# Fitting a minibinder to an ArsR regulator

A phenylalanine, flanked in sequence by arginines, sits on a helix near the start of the target, an ArsR family transcriptional regulator from Rhizobium. It belongs to a largely helical site for an 87-residue minibinder. Every structure and every statement about binding here comes from computation, with nothing measured.

Target sequence: MPDQATVDRFRVHDAAHYLRNMSHQTRLRIVCVLAGGERSVGELQDALDMPQAAVSQQLAKLRSGGIVTERRTGRQVYYRVIHSETIDLLQMLSGMFPAGDRGRS

Starting binder: LPVYTEEEQQEIGKRVAEEILELEPDDDQPDEFQINLIVALFLAIFKYRAKKLLENGASEEIAKRQIEYAKKGGKLLEEILKEAANQ

Modelled complex:
Amino acid sequence: MPDQATVDRFRVHDAAHYLRNMSHQTRLRIVCVLAGGERSVGELQDALDMPQAAVSQQLAKLRSGGIVTERRTGRQVYYRVIHSETIDLLQMLSGMFPAGDRGRS
Amino acid sequence: LPVYTEEEQQEIGKRVAEEILELEPDDDQPDEFQINLIVALFLAIFKYRAKKLLENGASEEIAKRQIEYAKKGGKLLEEILKEAANQ
Repeated sequence: MPDQATVDRFRVHDAAHYLRNMSHQTRLRIVCVLAGGERSVGELQDALDMPQAAVSQQLAKLRSGGIVTERRTGRQVYYRVIHSETIDLLQMLSGMFPAGDRGRS
Repeated sequence: LPVYTEEEQQEIGKRVAEEILELEPDDDQPDEFQINLIVALFLAIFKYRAKKLLENGASEEIAKRQIEYAKKGGKLLEEILKEAANQ
């Protein structure tokens, strides 16, 4: 079926995995902070007011889902969003929701 | 970058919903907040793709239709996920 081959070009499995991973309140908050630049776990703890174990657990899920990656510099580990497309999607997403003072641009 | 028909977009929405329901990334099935976010991100992907189509020379009419068709796929995605959540 020709429409089936065309649909298969849209990587449905990868898209579903991405959407499910991103559609978690804590993971989305982490990705939003990282959209503003790379952060260590300690910086994410401070930004999100969360314990280290909780942040590290969610970072592991984001990393295994291919959304974030780490970079080592001496003793420090910094996380960043892998694809700039994710940052662009977050900007488009923020424009889609009615916002309080925080979401107005 | 592929251009999809209305029917292909609905099939994409259906298949994305089916794949999400088969995943177990966490203990919870998607709740209404998560479903709304899934649909919003789905639409954001196709808005981003429509922007790329324009940059690659597609007409504004083609880009607008891609967004319109994606909204229909997103509605089917939403309906399937919400129906499953009512189980």

Each variant edits the current lead, initially the starting binder, and is compared with it.

## Variant 1

What does Leu43 to Trp do in the binder's second helix? Predicted binding is about the same, so the lead stays. Leucine rests against the target's Met96, while tryptophan finds no lasting partner, suggesting that this contact is dispensable.

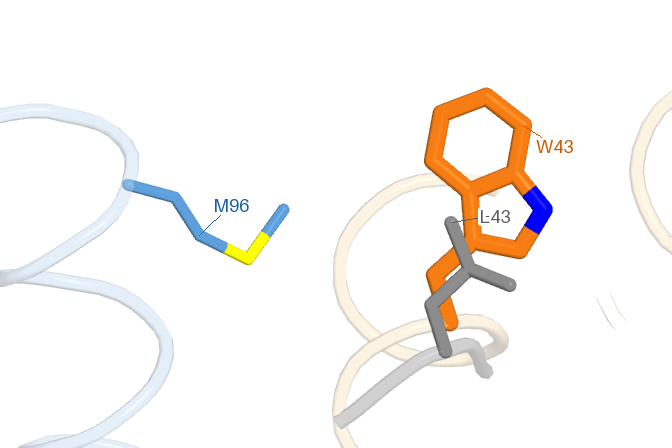
Leu43 to Trp beside Met96, with the old side chain gray, the new one orange and the target blue. Dashes in these pictures mark polar contacts in a single prediction; the description keeps to bonds found in a majority of the models.

## Variant 2

How does Tyr4 to Trp fare in the binder's opening loop? The calculation has no real preference, and tyrosine stays. The larger ring trades the target's Thr6 for Phe10, perhaps an even exchange.

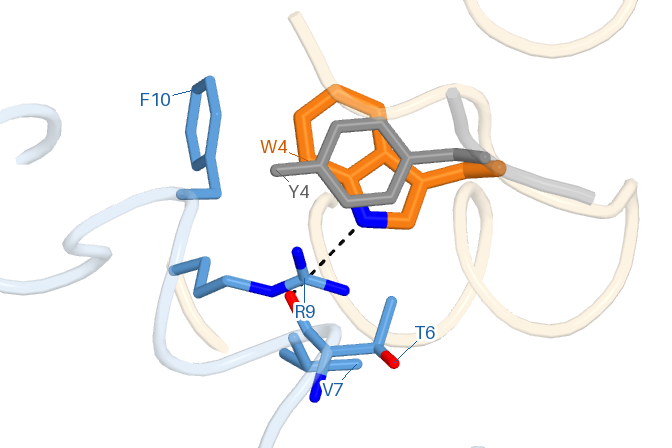
Tyr4 to Trp near the target's Thr6 and Phe10.

## Variant 3

What follows from Ile38 to Ala in the second helix? The variant is a better predicted binder and becomes the current lead. Isoleucine packs against the target's Leu19 and Ser23, whereas alanine hydrogen-bonds to Ser23 through its backbone.

The binder's Ile20 now reaches the target's Leu19, and binder Glu24 replaces Asp28 as the backbone partner of the target's Arg20. The smaller side chain may let its surroundings settle differently.

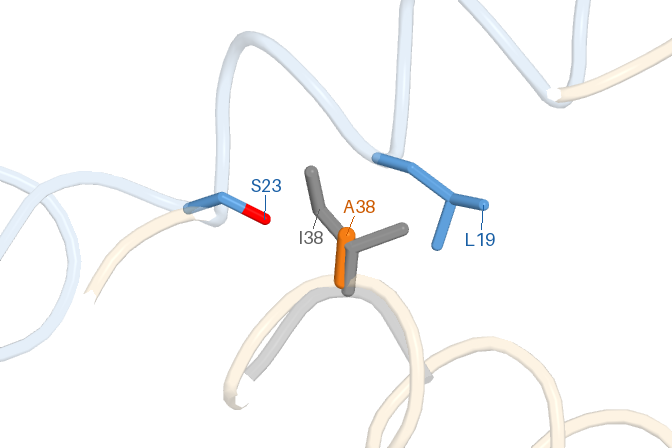
Ile38 to Ala beside the target's Leu19 and Ser23.

## Variant 4

What about Leu23 to Val, in the loop after the binder's first helix? This is a poorer predicted binder and is dropped. Valine still touches the target's His17 and Arg20, but the binder's Asp26 and Asp28 lose the target's His24. A shorter side chain may position the loop less well.

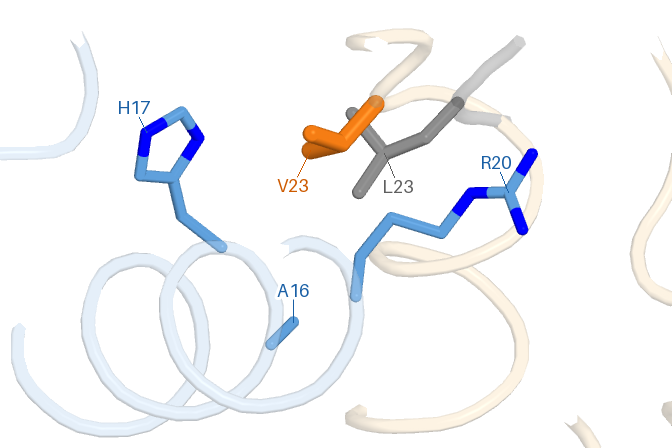
Leu23 to Val beside the target's His17 and Arg20.

## Variant 5

How is Glu19 to Lys received in the first helix? The calculation disfavors it, so glutamate stays. Both residues lie against the target's His13 and Ala16, but only glutamate hydrogen-bonds to His13. Losing that acceptor probably explains the decline.

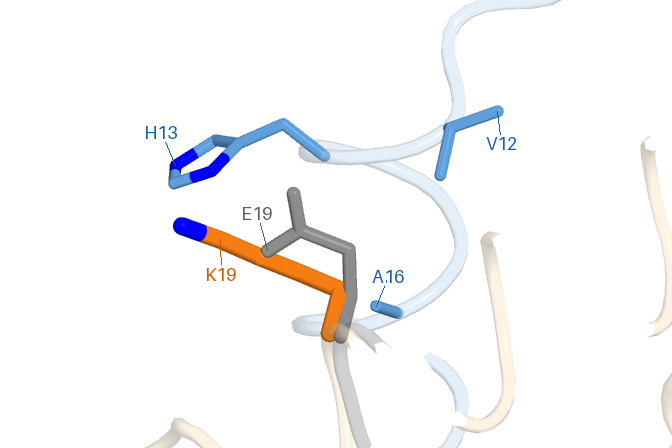
Glu19 to Lys near the target's His13 and Ala16.

## Variant 6

What happens with Arg15 to Ile in the first helix, plus Phe33 to Tyr, Leu37 to Ile and Phe42 to Tyr in the second? The result is a far poorer predicted binder and is set aside.

Positions 15 and 33 keep their target partners, Val12 and Gln25. However, position 37 loses the target's Leu93, and Tyr42 only grazes its Leu19. Thinner hydrophobic packing is a plausible cause, though no single edit can be blamed.

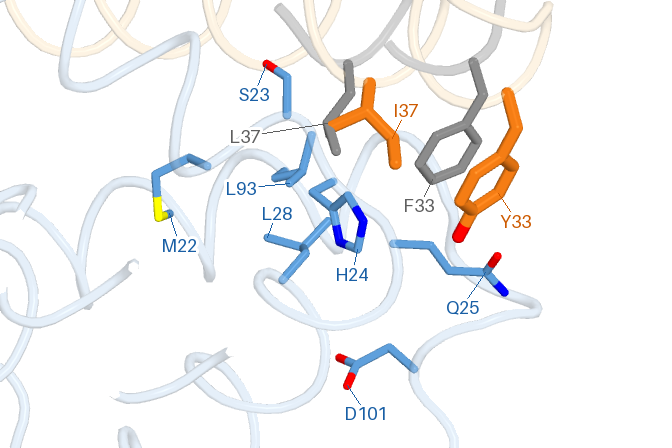
Leu37 to Ile and Phe33 to Tyr near the target's Ser23, Gln25, Leu28 and Leu93.

## Variant 7

Does Glu8 to Asp matter in the first helix? The calculation is indifferent, and the lead stands. Glutamate has no stable partner here, while aspartate touches the target's Val7 and hydrogen-bonds to its Asp3 backbone. Added contacts need not improve a prediction.

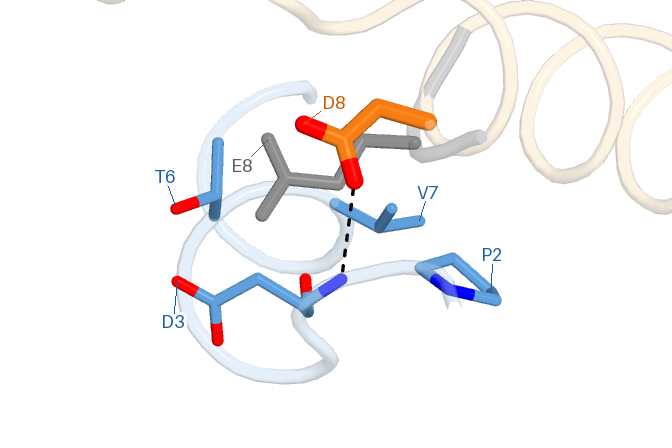
Glu8 to Asp near the target's Asp3 and Val7.

## Variant 8

What comes of Glu7 to Asp in the first helix, with Phe33 to Val, Ile45 to Met and Tyr48 to Leu in the second? The calculation favors the combination, and all four edits enter the current lead.

Position 7 has no steady partner either way, and Val33 largely lets go of the target's Gln25. Met45 exchanges the target's Phe10 for Leu19 while keeping Leu89. Leu48 leaves the target's Glu85, stays against Asp88 and adds Leu89 and Met92. Flexible methionine and nonpolar leucine may suit this greasy patch, but their contributions cannot be separated from the other edits.

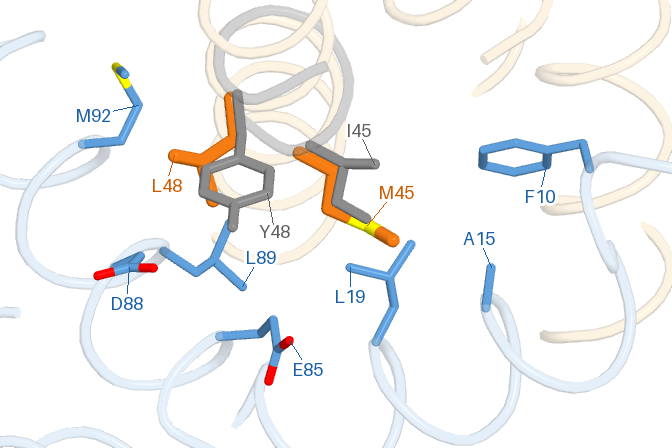
Tyr48 to Leu and Ile45 to Met near the target's Leu19, Asp88, Leu89 and Met92.

## Variant 9

Where do Glu8 to Tyr and Ile12 to Met in the first helix, Glu24 to Leu in the loop and Phe42 to Ala in the second helix take the design? It is strongly disfavored by the calculation and is dropped.

The binder shifts position. Residues 8 and 12 both leave the target's Val7 for Val12, Leu24 loses the backbone bond to the target's Arg20, and Ala42 scarcely reaches its Leu19. Any of these changes could contribute.

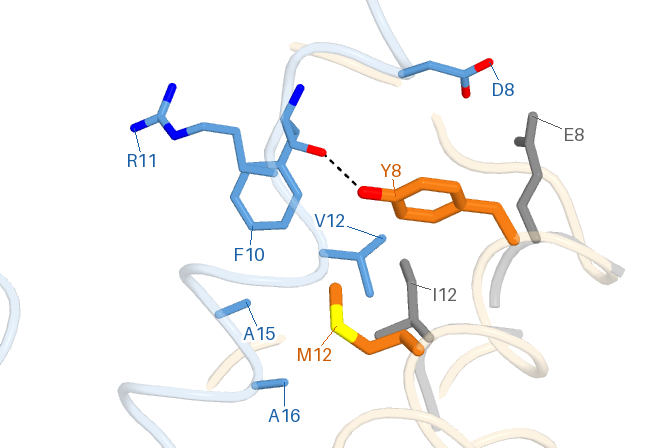
Glu8 to Tyr and Ile12 to Met near the target's Phe10, Val12 and Ala15, with the old binder overlaid on the new pose.

## Variant 10

What is the effect of Val16 to Glu in the first helix? It makes a much poorer predicted binder, so valine stays. Valine meets the target's Ala16, while glutamate also presses against Ala15 and Leu19, none of which can offset its charge. That mismatch probably drives the accompanying shift, in which the binder's Tyr4 and Ile12 lose the target's Phe10.

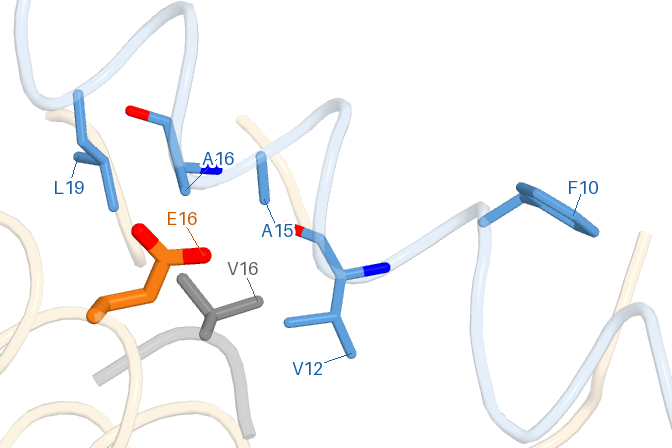
Val16 to Glu near the target's Ala15, Ala16 and Leu19.

## Variant 11

How does Glu8 to Asp behave in the current lead? Again the prediction hardly moves, and glutamate remains. It now touches the target's Thr6 and Val7, close to the like-charged Asp3. Aspartate withdraws from all three, perhaps easing repulsion while sacrificing packing.

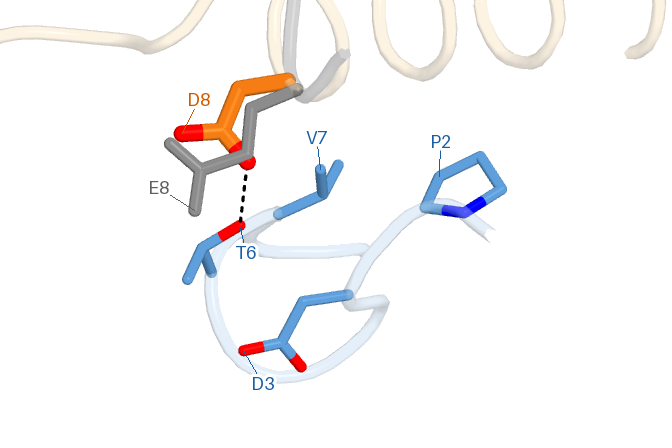
Glu8 to Asp near the target's Asp3, Thr6 and Val7.

## Variant 12

What does Leu23 to Ile do in the loop? The calculation rates the two alike, leaving leucine in place. Isoleucine keeps the packing against the target's His17 and Arg20, though the backbone bond to Arg20 goes. Given valine's result, nonpolar bulk seems to matter more than branching.

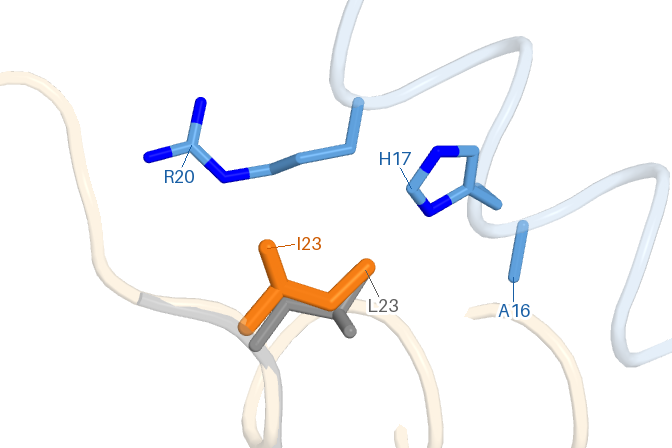
Leu23 to Ile beside the target's His17 and Arg20.

## Variant 13

What about Ile20 to Val in the first helix, Glu24 to Arg in the loop, and Gln34 to Glu and Leu48 to Glu in the second helix? Together they are disfavored by the calculation, and none is kept.

Val20 adds contact with the target's Leu19, and position 34 stays marginal. Arg24 loses the backbone bond to the target's Arg20, while binder Asp26 loses its salt bridges to the target's Arg27 and Lys61. Glu48 gives up the target's Leu89 and Met92 and sits beside its negative Asp88. Poorer charge matching may contribute.

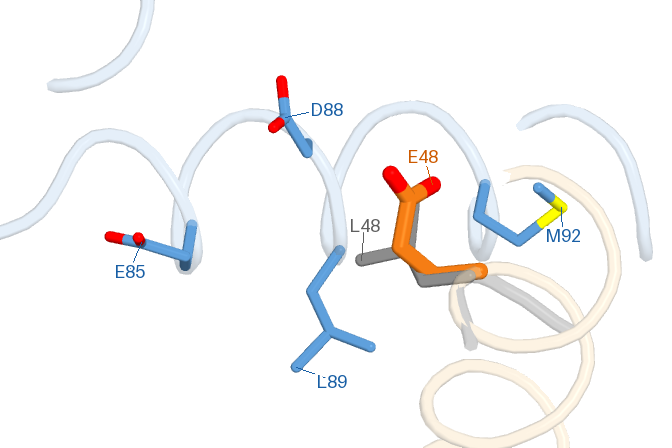
Leu48 to Glu near the target's Asp88, Leu89 and Met92.

## Variant 14

What happens when Ala38 to Ile restores the original residue? Predicted binding is essentially unchanged, and alanine stays. Isoleucine retains the backbone bond to the target's Ser23 and also packs against it. Alanine's earlier advantage therefore seems to depend on the surrounding sequence.

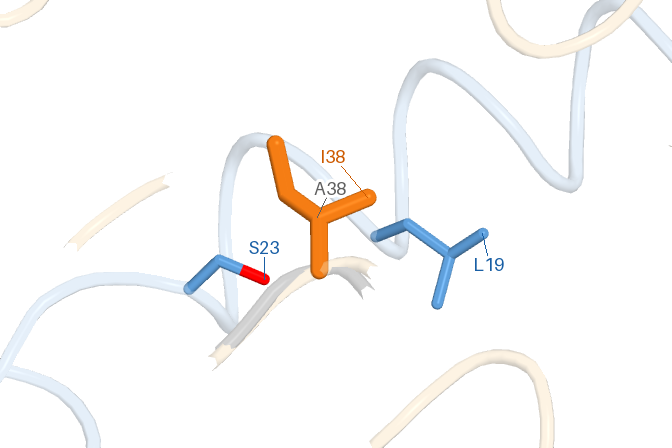
Ala38 to Ile beside the target's Leu19 and Ser23.

## Variant 15

Does Lys52 to Arg make a difference in the second helix? The calculation sees little, so lysine remains. Both positive side chains merely brush the target's Glu85, with arginine also grazing Asp88, probably too loosely to matter.

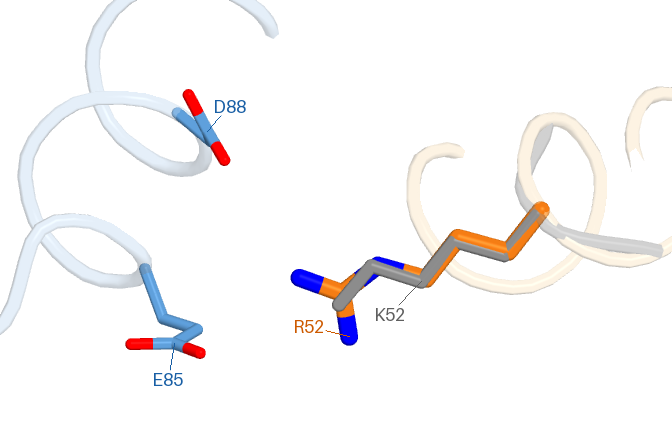
Lys52 to Arg near the target's Glu85 and Asp88.

## Variant 16

How do Tyr4 to Phe in the opening loop, Ile20 to Val in the first helix, and Ala44 to Leu and Arg49 to Leu in the second fare? They give a poorer predicted binder and are discarded.

Phe4 loses the target's Thr6, Val20 keeps its Ala16, and position 49 remains without a firm partner. Leu44 trades the target's Met92 for Leu89 and Met96, while the binder's Leu41 and Met45 lose Leu89. The larger residue may crowd out its neighbors, though this variant cannot isolate that effect.

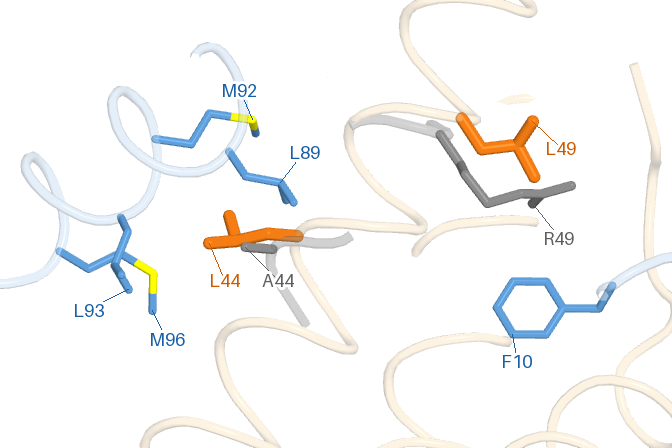
Ala44 to Leu and Arg49 to Leu, with the target's Phe10, Leu89, Leu93 and Met96.

## Variant 17

What follows from Leu23 to Asn in the loop? The calculation heavily disfavors it, and leucine stays. Asparagine leaves the target's His17 and only skims Arg20, while the binder's Asp26 and Asp28 lose the target's His24. As with valine and isoleucine, the result suggests that a sizeable nonpolar side chain steadies this loop.

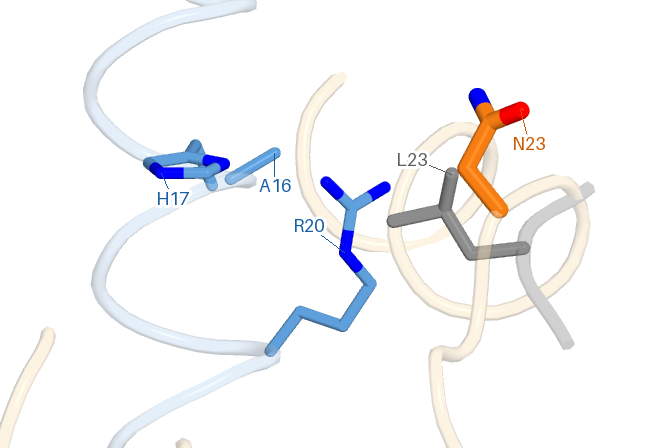
Leu23 to Asn near the target's His17 and Arg20.

## What the target wants

The best design overall is variant 8, a far better predicted binder than the start, with a confidently modelled interface. It carries Glu7 to Asp, Phe33 to Val, Ile38 to Ala, Ile45 to Met and Tyr48 to Leu.

Final binder: LPVYTEDEQQEIGKRVAEEILELEPDDDQPDEVQINLAVALFLAMFKLRAKKLLENGASEEIAKRQIEYAKKGGKLLEEILKEAANQ

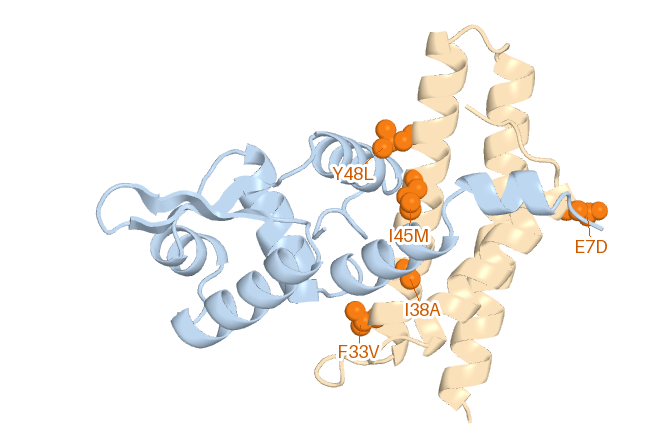
The final complex, with the target pale blue, the binder pale orange and the changed side chains as orange spheres.

Along the binder's first helix, the predictions favor nonpolar Val16 against the target's Ala16 and a hydrogen-bond acceptor, Glu19, facing its His13. In the loop, they favor leucine or isoleucine at position 23, against the target's His17 and Arg20. The modelled interface also pairs binder Asp26 with the target's Arg27 and Lys61, and binder Tyr4 and Ile12 with its Phe10.

In the favored second helix, Leu41, Phe42, Met45 and Leu48 cover the target's Leu19, Leu89 and Met92, with a small Ala44 among them. These preferences are less certain, since the evidence comes from modelled contacts and grouped edits. Binder positions 8, 43 and 52 tolerate the single edits tried.

The predictions favor avoiding glutamate at binder position 16, lysine at 19, and valine or asparagine at 23. More tentatively, they argue against altering Phe42, enlarging Ala44 or placing an acid at 48 beside the target's Asp88.